Point mutations in a minibinder against the toxin RelE

The target is the bacterial addiction module toxin RelE.

Target sequence: MPAKTAPSRKPLKWVGSSRKNVAALPEDVQDVFGSALLDVQYGDTPDGARPFGEGLPHEIWKIVEDFDGDTYRAVYTAAFPEVVYVLDAFMKKSKTGIKTPQADKDRVLARFKAAQQDYLTHHRRRGGQ

Starting binder sequence: GLEEREAIVEKLYAKAYSQNKEDIKKLGKLSKGFWKVAVKIQDISELYLAGNDEAAKEIKKLLR

Predicted complex (target, then binder):
């Protein structure tokens, strides 16, 4: 046994360009999201995390961070037993209103479906039963 | 083998997780530069699990 008391950790998978999307954000925001995603890997719900809402499946969550007058979001799902998927990251300009643009929602949903397919192909066969 | 390499990867992540929690507790704020550490650990771990020798050298440096 490599560790007696270490918590179980879920691997993190990046869907599409989601890793590049996080890497394009301000460094302080990247640090917040990196810390939060590690928490998710260890089964925690980070302080800034909540369901995405806006009509998207309940399994899709977002981490929200306000930085320097703008709001940033990292989008993930931890609904699968063995893996966390990162779906997207983007800035929402403070003056653009309260709704996520449809193009961002469409991309998130498409990546969620890709994550479901990836899970069925690579993980569900062993861990689903 | 692979099981041994997986255990080493878990040590890397556990070290990062523990340090991050300790910093938040003691400082009341997030660790600066944590994203770069997390990404480096993920990248090196994936290569190491696949048998890459250069990744093994990097893991030795990170675990000290």
């Amino acid at each position: 046994m490599p560790a007696k008391t270490a918590p179980s950790r879920k691997p993190l998978k990046w869907v599409g360009s989601s890793r590049k999307n996080v890497a394009a954000l301000p460094e302080d925001v990247q640090d917040v999201f990196g810390s939060a995603l590690l928490d998710v890997q260890y089964g925690d719900t980070p302080d800034g995390a909540r369901p995405f809402g806006e009509g998207l499946p309940h399994e899709i969550w977002k981490i929200v961070e306000d930085f320097d007058g703008d709001t940033y979001r990292a989008v993930y799902t931890a609904a699968f037993p063995e893996v966390v998927y990162v779906l997207d990251a983007f800035m929402k300009k403070s003056k653009t209103g309260i709704k996520t643009p449809q193009a961002d929602k469409d991309r998130v949903l498409a990546r969620f479906k890709a994550a479901q397919q990836d899970y069925l192909t690579h993980h569900r066969r062993r861990g689903g039963q | 083998g692979l099981e041994e390499r997986e255990a080493i990867v878990e040590k890397l992540y556990a070290k990062a997780y523990s340090q991050n929690k300790e910093d938040i507790k003691k400082l009341g704020k997030l660790s600066k530069g944590f994203w770069k550490v997390a990404v480096k650990i993920q990248d090196i771990s994936e290569l190491y699990l696949a048998g890459n020798d250069e990744a093994a050298k990097e893991i030795k440096k990170l675990l000290r």

All structures and binding effects described here come from computation rather than measurement.

1. Glu10Trp replaces a glutamate in the binder's first helix that forms a salt bridge with target Arg9. When it is introduced, the predicted complex is far weaker, and the starting design remains the current lead. The variant cannot be placed reliably on the target, but a bulky, neutral indole is presumably a poor substitute for a carboxylate beside arginine.

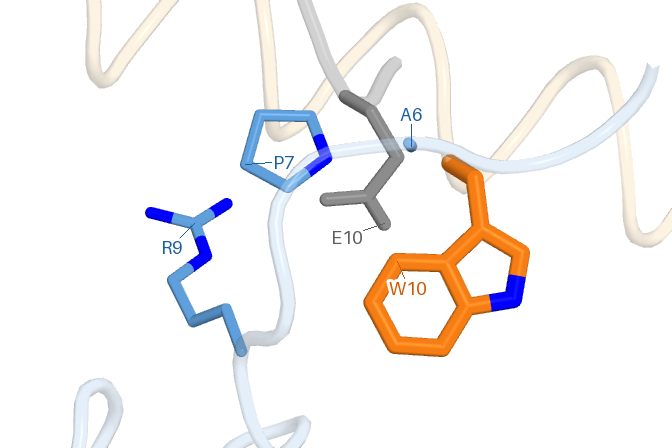
Glu10Trp, with the old side chain in gray, the new one in orange, and target Ala6, Pro7 and Arg9 in blue. The close-ups each come from a single predicted structure, whose polar contacts are dashed; only those that persist from model to model count as bonds in the text.

2. Ala16Leu enlarges a first-helix residue that only grazes target Leu38. Predicted binding improves greatly, and the variant becomes the current lead. The new leucine rests against target Leu38, probably burying nonpolar surface that alanine cannot reach. Elsewhere, binder Glu10 and Phe34 settle against target Arg9 and Asp31, respectively, while binder Lys21 loses its salt bridge to target Asp44.

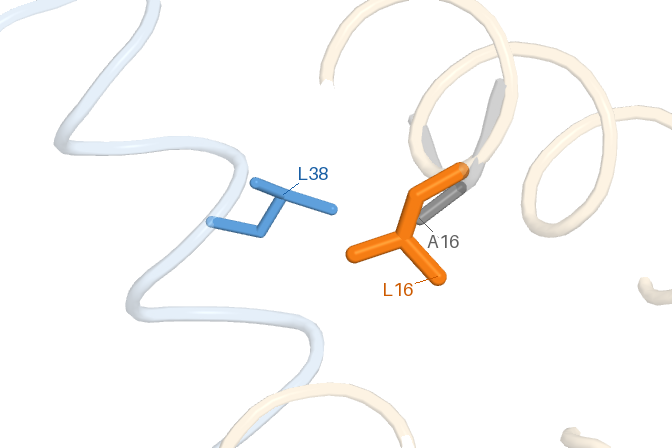
Ala16Leu beside target Leu38.

3. Val9Glu and Val39Tyr alter valines in the first and second helices that lightly contact target Arg9 and Arg19, respectively. Predicted affinity goes down sharply, and neither mutation is kept. No dependable binding mode emerges, so the effects of the added charge and the larger ring cannot be separated.

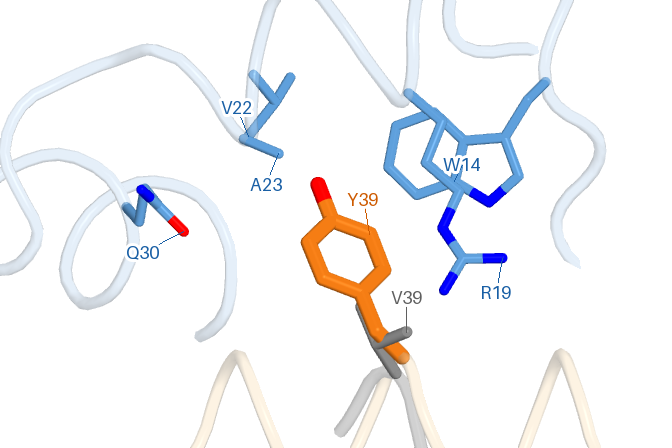
Val39Tyr with target Trp14, Arg19, Val22, Ala23 and Gln30.

4. Val9Ala and Ile24Glu change first-helix residues that skim target Arg9 and Ser35, respectively. The pair is a loss for predicted binding and is set aside. Binder Ala9 makes no lasting contact, Glu24 hydrogen-bonds to target Ser35, and binder Val39 meets target Arg19. The new contacts may not repay the loss of nonpolar bulk, though neither mutation is tested alone.

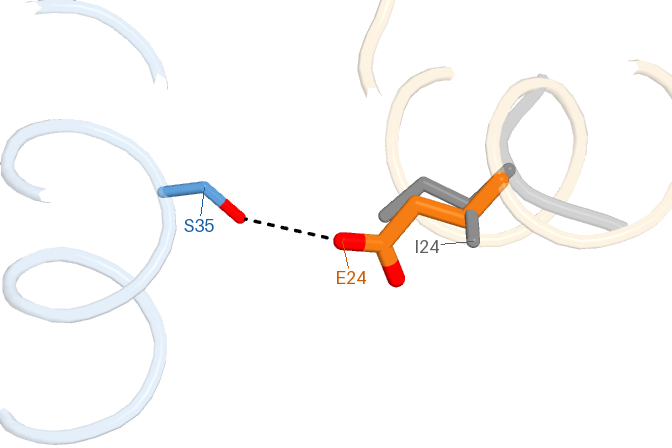
Ile24Glu beside target Ser35.

5. Leu30Asn changes a loop residue lying on target Asp31, Val32 and Ser35, and Phe34Tyr changes a second-helix residue against target Asp31, Gly34 and Ser35. One would expect this variant to bind more weakly than the current lead, which stands. The tyrosine preserves the phenylalanine's contacts, whereas the asparagine hydrogen-bonds to target Ser35 and leaves Val32. Lost nonpolar contact is a plausible cause, but the added hydroxyl may also contribute.

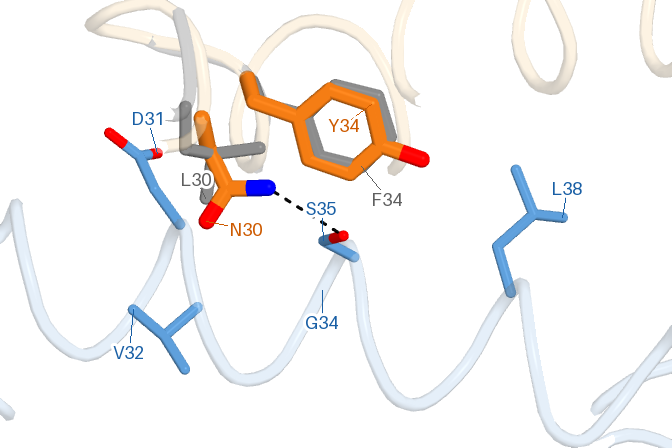
Leu30Asn and Phe34Tyr with target Asp31, Val32, Gly34, Ser35 and Leu38.

6. Glu10His removes the glutamate that lies against target Arg9 and pairs with its charge. With this mutation, the modelled complex is weaker, so glutamate stays. Histidine only brushes target Arg9 and Tyr42. Together with the tryptophan result, this suggests that the position needs its negative charge.

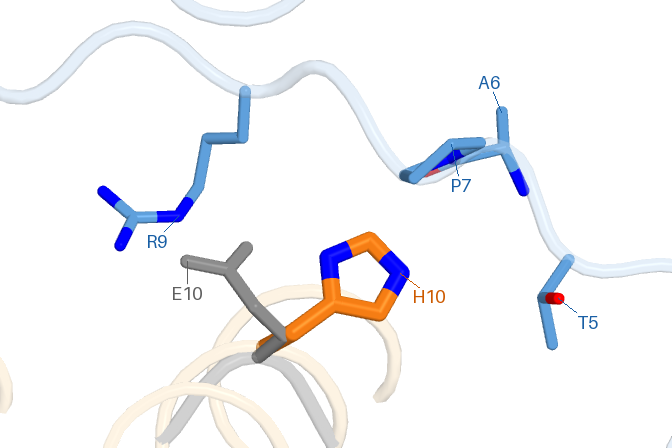
Glu10His with target Thr5, Ala6, Pro7 and Arg9.

7. Tyr13Gln replaces a first-helix tyrosine that leans on target Arg9 and has a backbone hydrogen bond to target Tyr42. Computed binding deteriorates severely, and the mutation is dropped. The variant has no well-defined placement, perhaps because glutamine lacks the broad, flat face that a ring offers arginine.

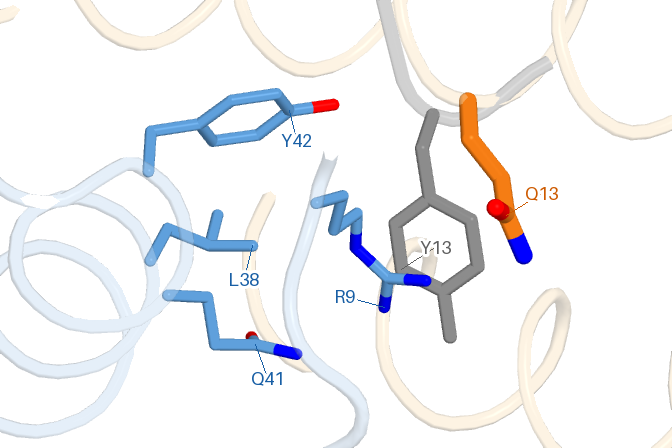
Tyr13Gln with target Arg9, Leu38, Gln41 and Tyr42.

8. Tyr13Phe removes only the hydroxyl from the same tyrosine, next to target Arg9 and Tyr42. Predicted affinity goes down, and tyrosine is retained. Phenylalanine keeps those contacts, but binder Gln42 loses its hydrogen bonds to target Leu12 and Trp14. The loss is smaller than with glutamine, suggesting that the ring matters and that the hydroxyl helps indirectly.

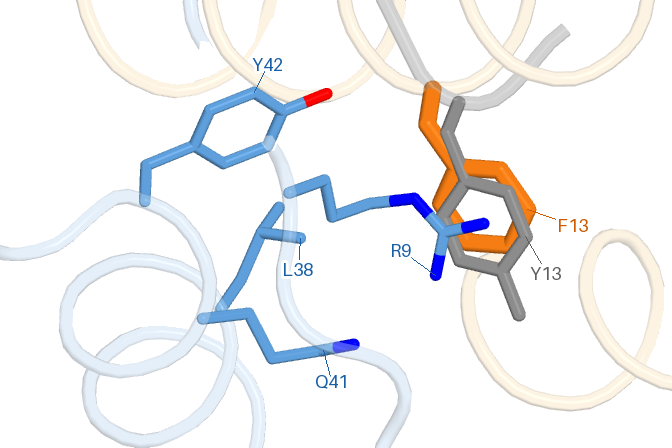
Tyr13Phe with target Arg9, Leu38, Gln41 and Tyr42.

9. Tyr13Lys replaces the ring beside target Arg9, while Gln42Glu alters a second-helix residue hydrogen-bonded to target Trp14 and the Leu12 backbone. The combination is a large loss for predicted binding and is discarded. No reliable complex is obtained. Lysine may repel the arginine, and glutamate cannot donate a hydrogen bond to a backbone carbonyl, so either could be responsible.

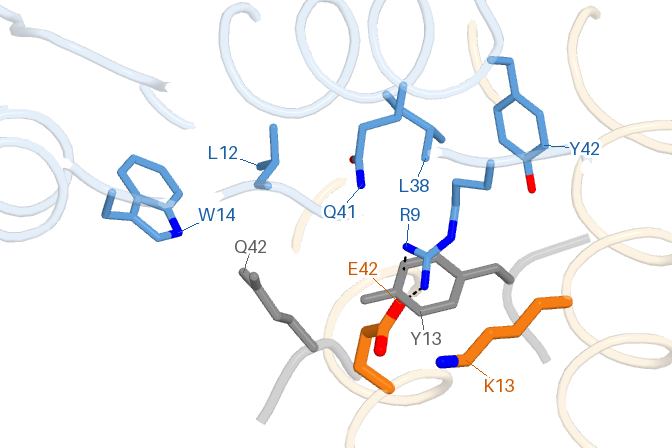
Tyr13Lys and Gln42Glu with target residues including Arg9, Leu12, Trp14 and Tyr42.

10. Tyr17Pro replaces a first-helix tyrosine that covers target Leu38 and Tyr42 and hydrogen-bonds to target Asp44. The variant is expected to bind far more weakly than the current lead and is not kept. Its position on the target is uncertain. Proline lacks a backbone amide hydrogen and probably distorts the helix, besides removing a long side chain.

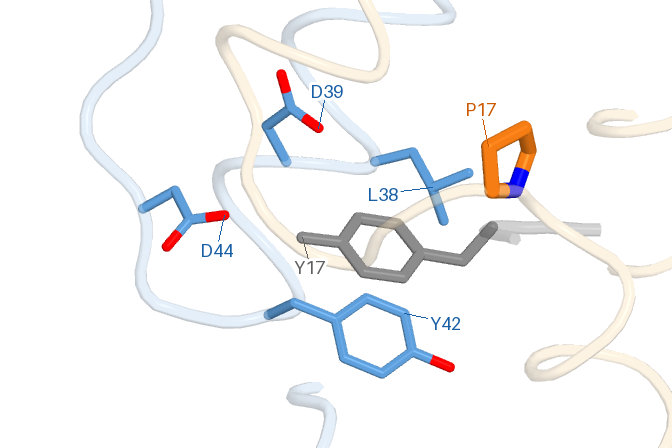
Tyr17Pro, laid onto the earlier design's pose, with target Leu38, Asp39, Tyr42 and Asp44.

11. Asn52Asp adds a negative charge at a loop position with no persistent target contact. When it is introduced, the predicted complex is tighter, and the variant becomes the current lead. The aspartate makes no steady contact either, although binder Trp35 and Val39 now lie against target Arg19. The effect appears indirect, and the contacts do not explain how it arises.

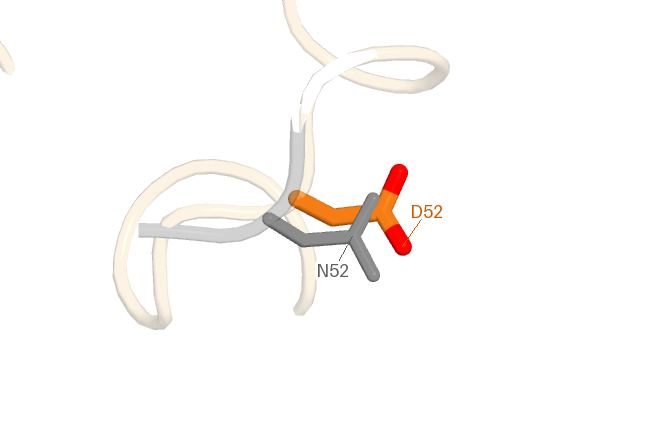
Asn52Asp, with no target residue near enough to be drawn.

12. Lys21Gln neutralizes a first-helix lysine that forms a salt bridge with target Asp39. Predicted binding holds steady, and the current lead is unchanged. Glutamine hydrogen-bonds to the same aspartate, which binder Tyr17 now also contacts, while binder Lys36 loses its bridge to target Glu27. A neutral hydrogen-bond donor seems sufficient here.

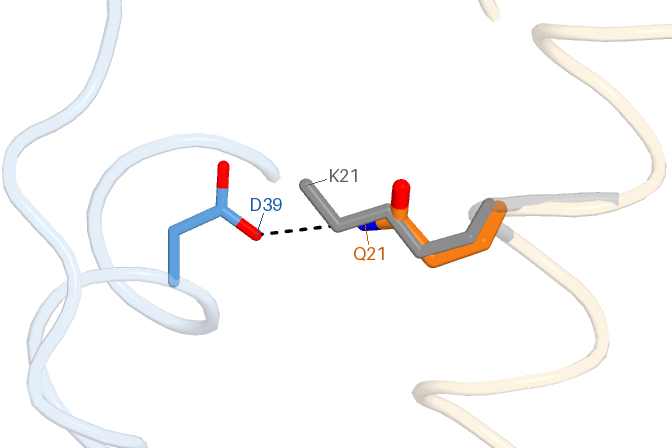
Lys21Gln beside target Asp39.

13. Lys21Asp and Lys36Asn remove lysines in the first and second helices that pair with target Asp39 and Glu27, respectively. Predicted affinity falls steeply, so both lysines stay. The variant finds no convincing binding mode. Placing an acid opposite target Asp39 probably causes repulsion, although the share of each mutation is unresolved.

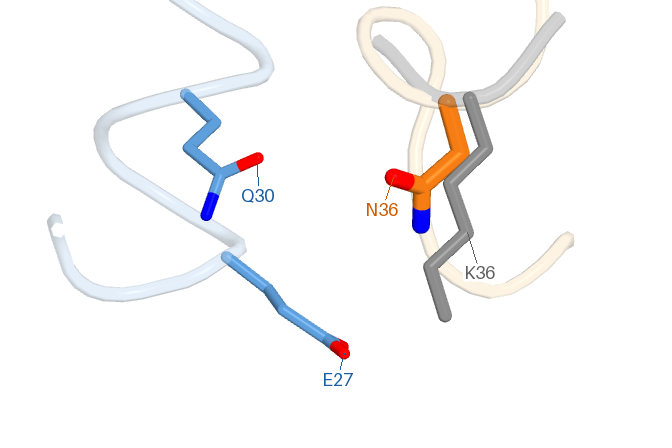
Lys36Asn with target Glu27 and Gln30.

14. Leu30Pro changes the loop residue over target Asp31, Val32 and Ser35. It comes with Trp35Phe, which shrinks a second-helix residue that contacts target Trp14, Arg19, Val22, Gln30, Asp31 and Gly34 and hydrogen-bonds to Gln30. The pair is a gain for predicted binding and becomes the current lead. Proline keeps the leucine's contacts. Phenylalanine sits against target Trp14, Val22, Ala23 and Gln30, retaining a backbone hydrogen bond to Asp31 but not the bond to Gln30. Binder Lys32 loses its salt bridge to target Asp28. Proline may stiffen the loop, or the smaller ring may fit more easily, but neither effect is isolated.

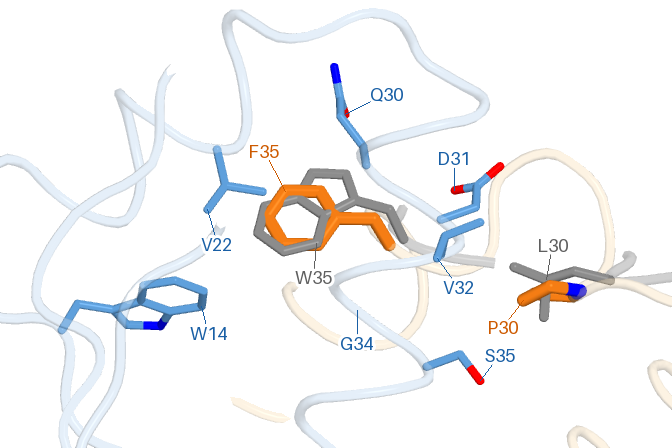
Leu30Pro and Trp35Phe with target Trp14, Val22, Gln30, Asp31, Val32, Gly34 and Ser35.

15. Tyr17Lys replaces the tyrosine that spans target Leu38, Tyr42 and Asp44. One would expect the variant to bind about as tightly as the current lead, and it is not adopted. Lysine still lies along target Leu38 and Tyr42 and takes over the salt bridge to target Asp39 from binder Lys21, while binder Tyr13 loses its backbone hydrogen bond. Unlike proline, a long side chain compatible with a helix can apparently stand in for the ring.

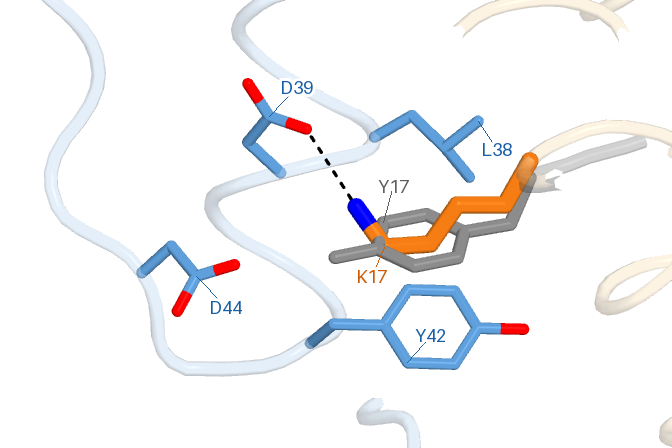
Tyr17Lys with target Leu38, Asp39, Tyr42 and Asp44.

16. Asp43Glu lengthens a second-helix acid paired with target Arg19. The modelled complex is about as tight as before, and aspartate stays. Glutamate makes the same salt bridge, probably because both partners are flexible enough to absorb the extra length.

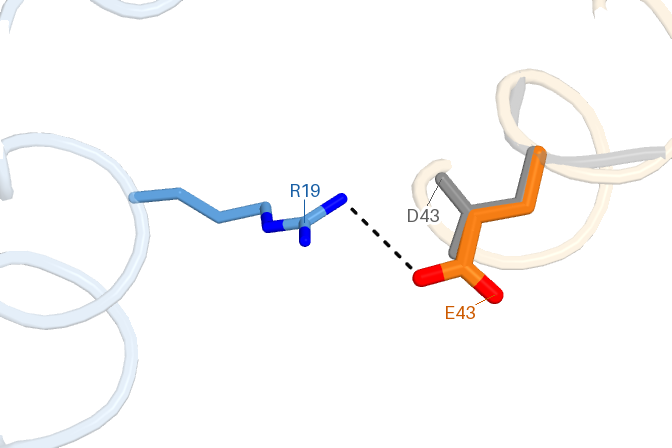
Asp43Glu beside target Arg19.

17. Asn20Leu replaces a first-helix residue hydrogen-bonded to target Ser35. Computed binding holds steady, and the mutation is not carried forward. Leucine nestles against target Ser35 and Leu38, and binder Tyr17 gains contact and a hydrogen bond with target Asp39. These gains appear to balance the lost polar interaction.

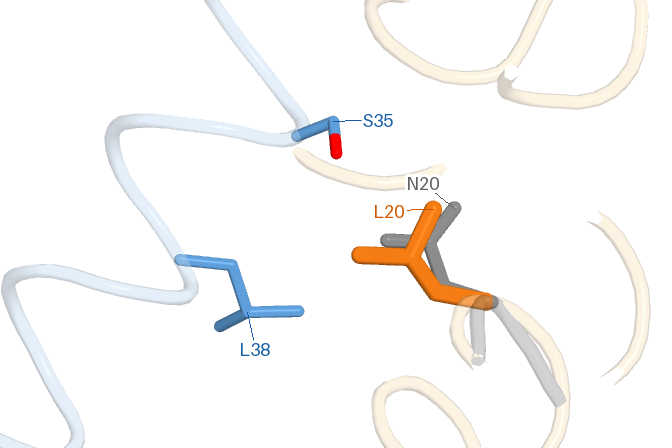
Asn20Leu with target Ser35 and Leu38.

18. Phe35Leu removes the ring that contacts target Trp14, Val22, Ala23 and Gln30. Predicted affinity stays about the same, and phenylalanine is retained. Leucine keeps only the contact with target Gln30 and the backbone hydrogen bond to target Asp31. Across tryptophan, phenylalanine and leucine, wider contact does not track with predicted affinity, so bulk seems unnecessary here.

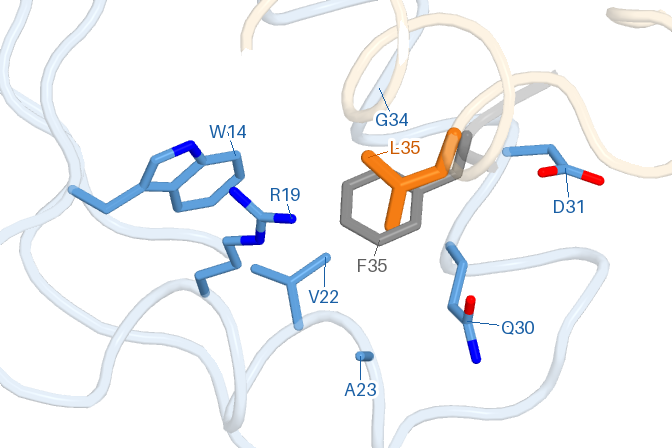
Phe35Leu with target residues including Trp14, Val22, Ala23, Gln30 and Asp31.

19. Phe34Ile replaces the ring lying over target Asp31, Gly34 and Ser35. The mutation is essentially neutral for predicted binding, and the current lead stands. Isoleucine keeps the backbone hydrogen bond to target Asp31 and the contacts with Asp31 and Ser35. Binder Phe35 takes over at target Gly34, which may compensate for the missing ring, while binder Tyr13 loses contact with target Leu38.

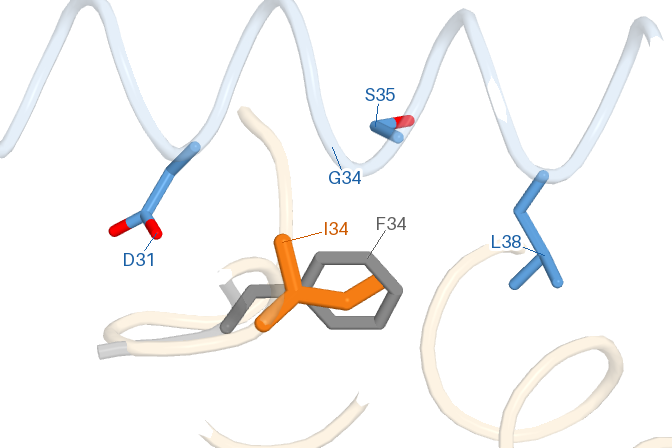
Phe34Ile with target Asp31, Gly34, Ser35 and Leu38.

The best design overall is the variant from trial 14. It carries Ala16Leu, Leu30Pro, Trp35Phe and Asn52Asp, has a confidently modelled interface, and is predicted to bind far better than the start.

Final binder sequence: GLEEREAIVEKLYAKLYSQNKEDIKKLGKPSKGFFKVAVKIQDISELYLAGDDEAAKEIKKLLR

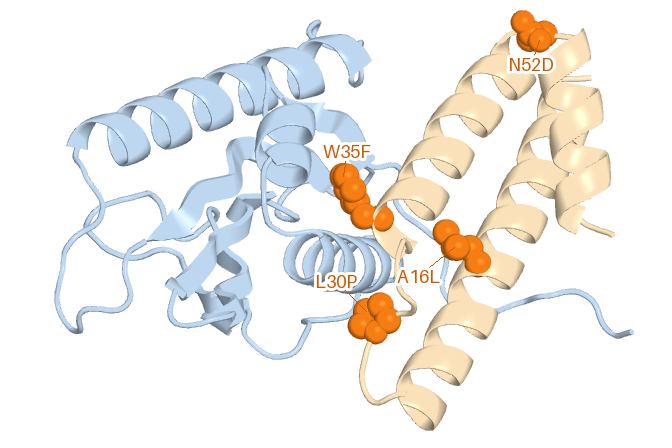
The final complex, with the target in pale blue, the binder in pale orange and the side chains that differ from the start as orange spheres.

The predictions favor a binder that covers the target helix around Asp31 to Tyr42 with largely nonpolar side chains. Leucine at binder position 16, against target Leu38, gives the clearest gain. Tyrosine is preferred at binder position 13, and position 17 accepts a long side chain such as tyrosine or lysine. Binder Pro30 and Phe35 are favored as a pair, and positions 34 and 35, whose backbones bond to target Asp31, each tolerate an aliphatic replacement.

Around this core, the predictions favor complementary polar groups on the binder: Glu10 facing target Arg9, either acid at position 43 facing target Arg19, and lysine or glutamine at position 21 facing target Asp39. The best design also keeps binder Gln42 against target Leu12 and Trp14 and binder Lys36 against target Glu27, with binder Asp52 apparently helping indirectly. The binder changes to avoid are removal of the charge at position 10, loss of the ring at 13 and proline at 17. An acid at 21 or 42 and a polar residue at 30 are also suspect, although that evidence comes only from paired mutations.